# Substitutions in a minibinder against an HD domain-containing protein

The starting design is a 93-residue minibinder that lays its first helix across a largely helical surface of its target, an HD domain-containing protein from Actinomycetes.

Target sequence: MSLISWAYDLSEAKLRDALPRRWAHVQGVARQARTLAPVAGSDAELLEAAAILHDIGYAPDLVDTGFHPIDGATYLAKVNAPERLVHLVAHHSYAVYEAELRG

Starting design: RRRERRRRFLIQLLLALIIAIDGEDVADDDDSDSDDVREMKERFLQNFVEYLLENDDMSEAEKLRAFEEYKAEFVRELLSASSSSSSFRRRRR

Every structure and binding outcome described here is predicted by computation, not measured.

Along binder helix 1, I11, L14, L15 and I18 meet a hydrophobic patch that includes target V29, L36, L47 and L88, while binder I19 rests against target H54 and H92. Near the start of this helix, binder R7 forms a salt bridge with target D43. The loop after it passes target R21, helix 2 touches target L36 and V39, and helix 3 reaches target A95, V96 and A99.

Each variant is built on and compared with the reference, the best design so far, which is initially the starting design. Substitutions always refer to the binder.

## 1. I19V

I19V scores about level with the reference and is not kept. Valine, one carbon smaller than isoleucine, still touches target H54 but no longer reaches H92. Binder Q12 meanwhile gains a hydrogen bond to target H87. A somewhat shorter hydrophobic side chain appears sufficient here.

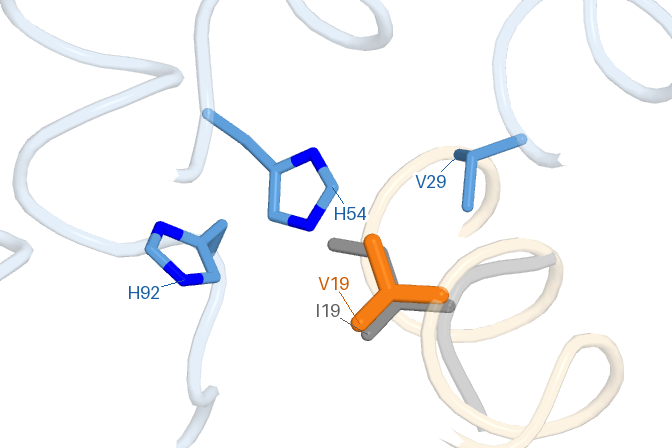
I19V beside target V29, H54 and H92, with the old side chain in gray, the new one in orange and target residues in blue. Only one of the repeated predictions is pictured each time, with dashes for its possible hydrogen bonds; some don't hold up in repeat predictions, and the text doesn't count them.

## 2. R7S+L15F

R7S+L15F is expected to reduce affinity greatly and is discarded. The variant cannot be placed reliably on the target, so its contacts are unknown. In the reference, binder L15 is enclosed by target L47, A50, A51, L88 and H92, a pocket that may be too tight for phenylalanine. Serine also lacks the charge to pair with target D43. Either substitution could be responsible.

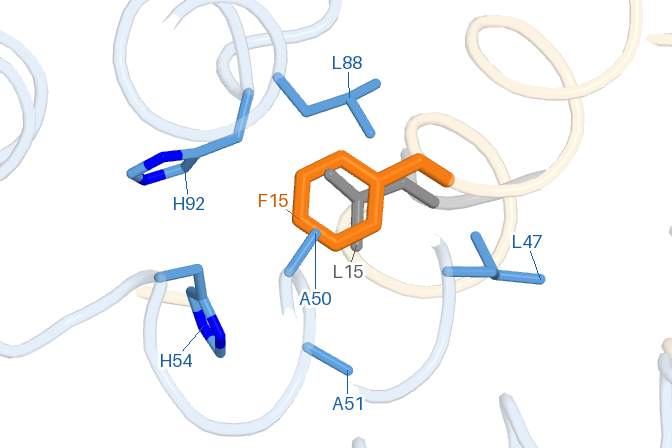
L15F among target L47, A50, A51, H54, L88 and H92.

## 3. Q12L+L14M

With Q12L+L14M, the design scores far below the reference, which stands. No dependable binding arrangement emerges. Leucine cannot reproduce the hydrogen bond from binder Q12 to the backbone of target H91, and flexible methionine may fit target L36 and L47 less snugly than binder L14 does. The two effects cannot be separated.

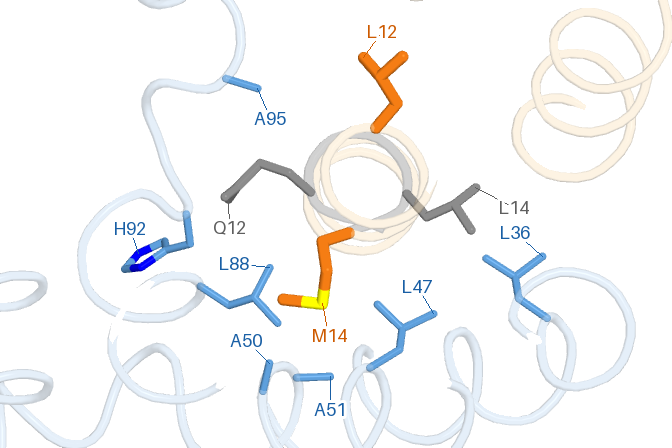
Q12L+L14M laid onto the reference pose, with target L36, L47, L88 and H92 among the residues shown.

## 4. A27L

A27L leaves predicted affinity essentially unchanged and is not adopted. This loop alanine only grazes target R21 and H25, and leucine finds no lasting contact, so its extra hydrophobic surface apparently goes unused.

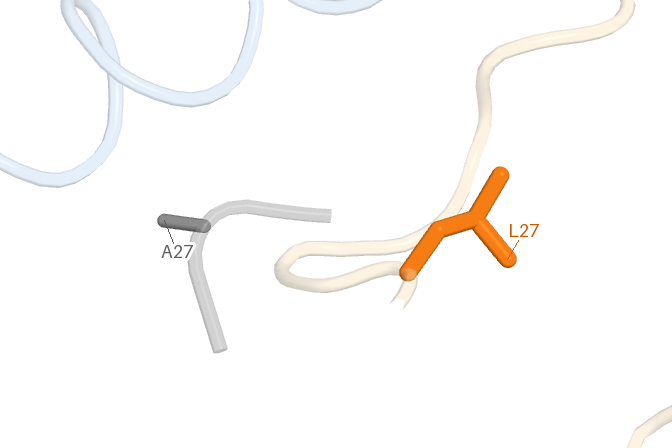
A27L, with the old binder laid onto the new pose and no target residue near enough to draw.

## 5. E50R

E50R scores much like the reference, which is retained. Neither side chain at this helix 2 position engages the target consistently, which probably explains why reversing the charge matters little. A new contact between binder A16 and target Y94 brings no evident benefit.

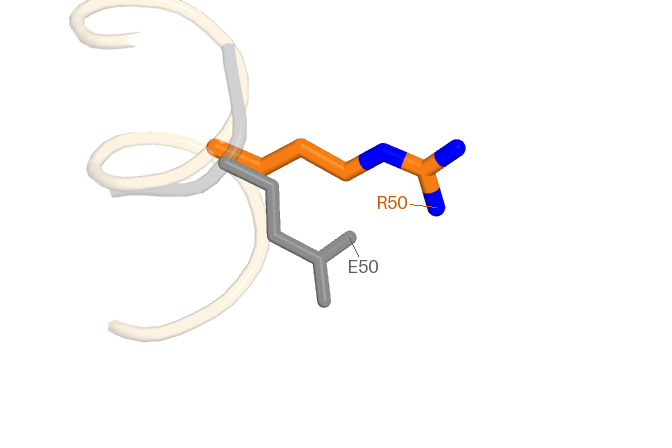
E50R, with no target residue close enough to show.

## 6. Q12E+L64R

Q12E+L64R is expected to leave affinity about the same, and neither substitution is kept. Glutamate stays against target L88 but exchanges target H91 for H87, with which it forms a hydrogen bond. On helix 3, arginine touches target Y94 in place of A95, V96 and A99. The new contacts may simply substitute for the old.

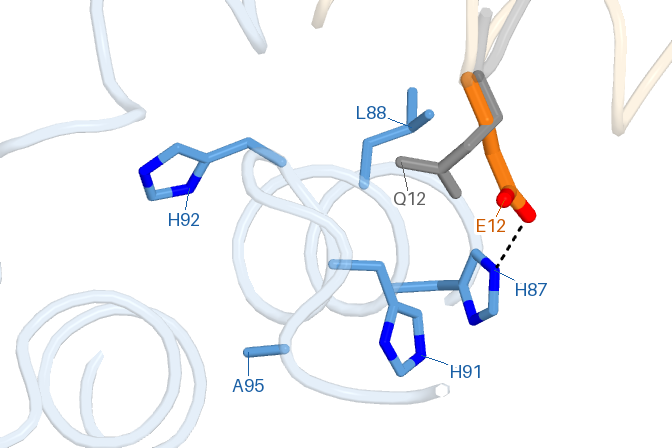
Q12E near target H87, L88, H91, H92 and A95.

## 7. R7K+I19S

The pair R7K+I19S scores below the reference and is dropped. Lysine keeps a hydrogen bond to target S42 but loses both the salt bridge to target D43 and the bond to the A40 backbone. Serine, small and polar, only skims target H54 and no longer reaches H92. Weaker polar anchoring, poorer packing or both could account for the decline.

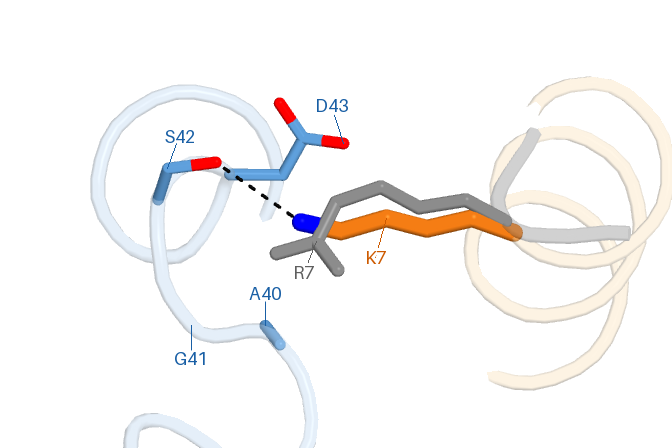
R7K beside target A40, G41, S42 and D43.

## 8. R8H

R8H makes little difference to predicted affinity, so the reference stays. Histidine preserves the contact with target R84, adds hydrogen bonds to target R84 and H87, and touches L88. Losses elsewhere may offset these gains: binder Q12 gives up its bond to target H91, and binder D22 leaves target G28.

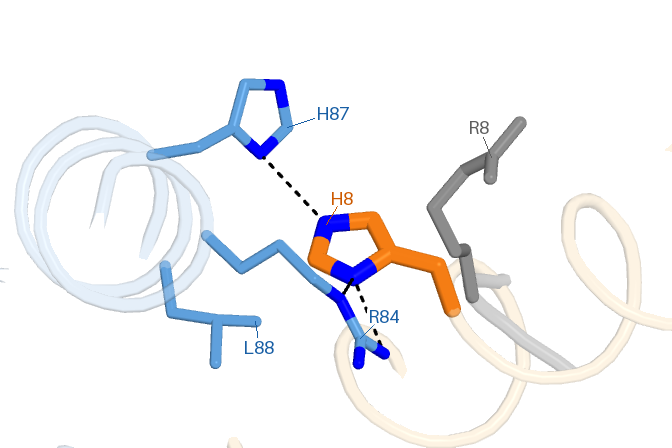
R8H with target R84, H87 and L88.

## 9. R8P

R8P is expected to reduce affinity and is rejected. Proline still lies against target R84, and the losses elsewhere match those seen with R8H, so lost contacts alone do not explain the result. Proline cannot form histidine's hydrogen bonds, and its constrained backbone, lacking an amide hydrogen, probably destabilizes helix 1.

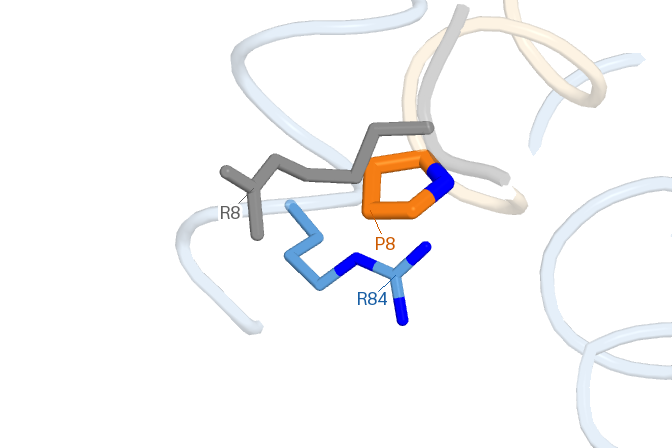
R8P next to target R84.

## 10. E24D

E24D scores on a par with the reference and is not carried forward. Shortening this loop residue removes a close approach to the similarly negative target D55, and binder D22 gains a hydrogen bond to target H25. Aspartate itself finds no stable partner, and the repulsion it relieves may have been minor.

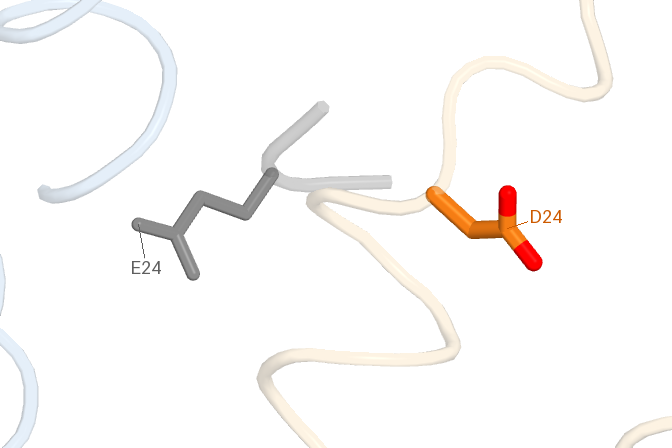
E24D, with the old binder laid onto the new pose and no target residue within drawing range.

## 11. L45M+L64R

For L45M+L64R, predicted affinity holds steady and the reference remains. On helix 2, methionine meets target Q32 instead of L36. On helix 3, arginine retains only target V96 from leucine's former patch. Together with variant 6, this suggests that the hydrophobic contacts of binder L64 are dispensable.

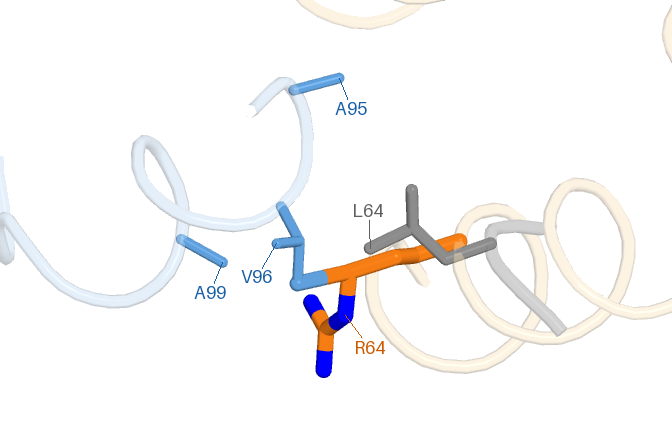
L64R near target A95, V96 and A99.

## 12. V26I

V26I scores neither clearly above nor below the reference and is set aside. The loop valine only brushes target H25, and isoleucine makes no persistent contact. Shifts elsewhere, including binder Q12 moving its hydrogen bond from target H91 to H87, have no apparent net effect.

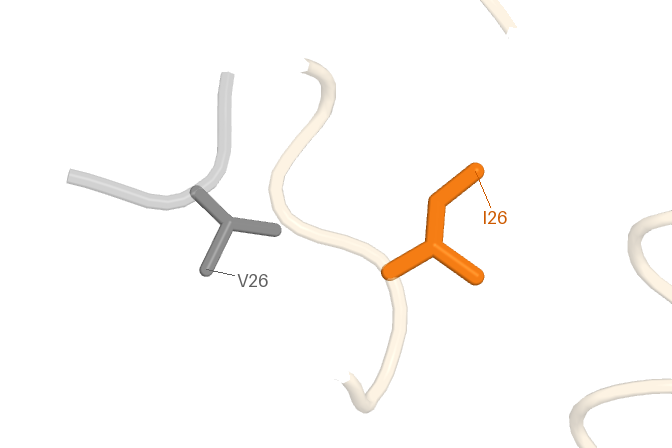
V26I, with the old binder laid onto the new pose and no target residue close enough to appear.

## 13. Q12Y

Q12Y is predicted to bind about as well as the reference, which stays in place. Tyrosine maintains the packing against target L88 and H91 without the hydrogen bond to the H91 backbone. That bond therefore seems optional, which casts some suspicion on L14M in variant 3, although Q12L is untested alone.

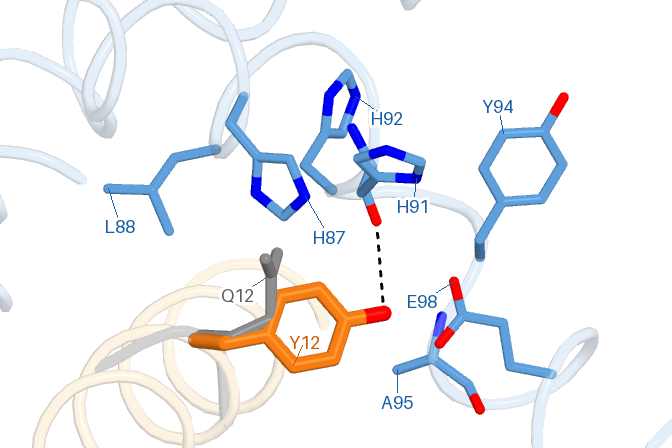
Q12Y among target H87, L88, H91, H92, Y94, A95 and E98.

## 14. L10V+L53Y

Combining L10V+L53Y is expected to reduce affinity, and the pair is discarded. Valine loses binder L10's faint contact with target V39, while tyrosine stays against V39 and adds a hydrogen bond to its backbone. Binder I18 and V49 gain contact with target L36, but binder I11 separates from target L47. The bulky ring may disturb the seating of helix 1, or valine may support that helix less well; neither cause is isolated.

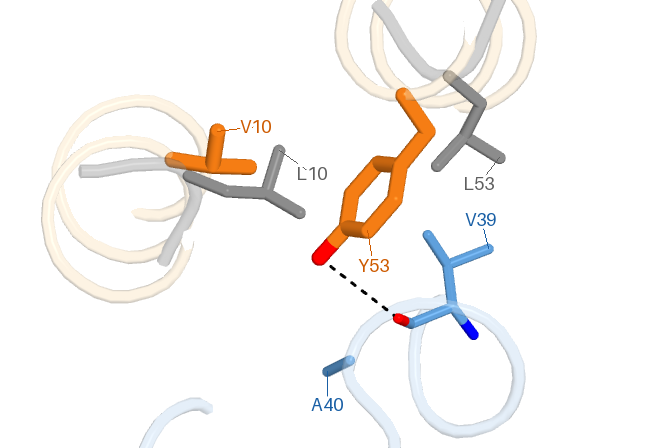
L10V+L53Y beside target V39 and A40.

## 15. V49G

V49G scores above the reference and takes its place. Removing this helix 2 side chain nearly abolishes its contact with target V39, so the benefit is probably indirect. Binder I18 leaves target Q32 and reaches the hydrophobic L36 and L47, while binder D22 gains a hydrogen bond to target H25. Binder L14 loses target L36, and binder Q12 its bond to target H91. Less bulk on helix 2 plausibly lets helix 1 settle more favorably on the hydrophobic patch.

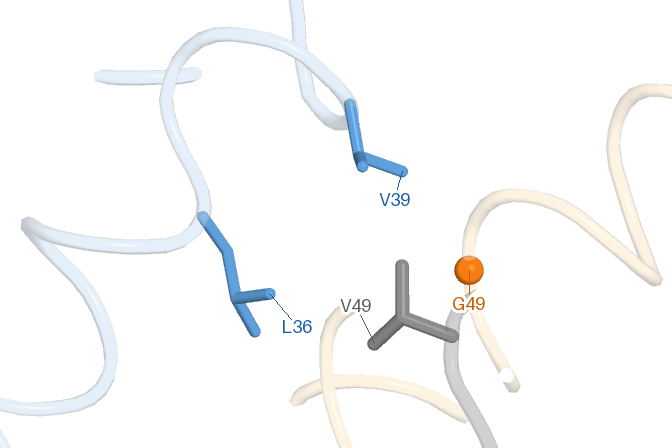
V49G near target L36 and V39.

## 16. I19V

On the reference that now carries V49G, I19V leaves expected affinity about the same and is not kept. In this background, valine reaches both target H54 and H92, just as isoleucine does. As in variant 1, the two branched side chains appear interchangeable.

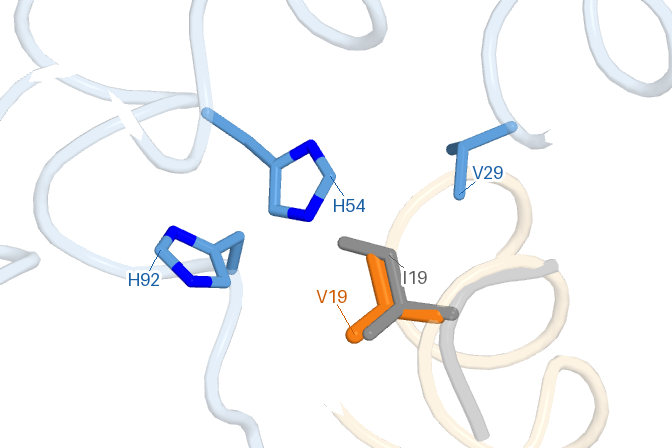
I19V with target V29, H54 and H92.

## 17. R7Q+D22N

R7Q+D22N is expected to enhance affinity and becomes the reference. Glutamine replaces the salt bridge to target D43 with hydrogen bonds to D43 and the target A40 backbone. At the other end of helix 1, asparagine stays against target V29 and bonds to Q32 instead of H25. Binder L14 regains target L36, and binder E24 gains a backbone hydrogen bond with target R22, though it also approaches target D55 again. The neutral amides may position the helix better, but neither can be credited alone.

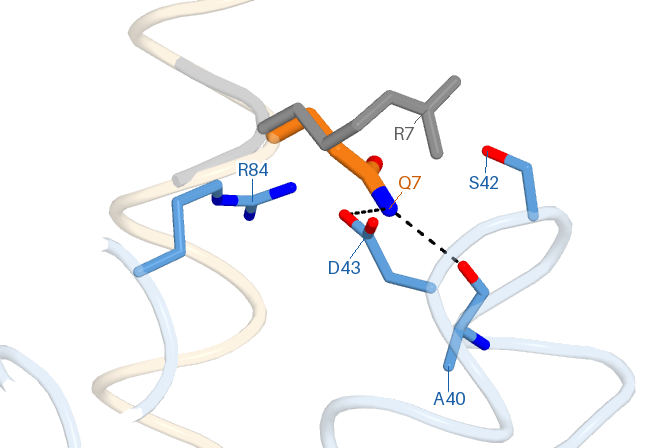
R7Q beside target A40, S42, D43 and R84.

## The final design and what the target favors

The best design overall is R7Q+D22N+V49G. It scores above the starting design, and its interface is predicted with confidence.

Final design: RRRERRQRFLIQLLLALIIAINGEDVADDDDSDSDDVREMKERFLQNFGEYLLENDDMSEAEKLRAFEEYKAEFVRELLSASSSSSSFRRRRR

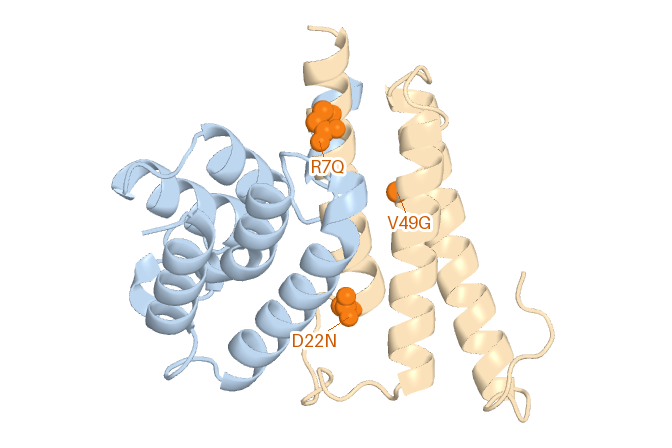
The whole final complex, with the target in pale blue, the binder in pale orange and the side chains that differ from the start as orange spheres.

The predictions favor a binder helix with an aliphatic face. Binder I11, L14, L15 and I18 converge around target L47 and extend to target V29, L36 and L88, while isoleucine or valine at binder position 19 covers target H54. Hydrogen-bonding amides at binder positions 7 and 22, favored as a pair, flank this face and engage target D43 and Q32. On helix 2, binder L45 and L53 rest against target L36 and V39, and glycine is preferred to valine at position 49.

Binder position 12 accepts glutamine or tyrosine, position 8 accepts arginine or histidine, and the changes tried in the loop and at positions 50 and 64 offer no predicted gain. The predictions argue against proline at position 8. They also suggest caution with aromatic bulk at 15 or 53, methionine at 14 and serine at 19, although each of these warnings rests on a variant with two substitutions.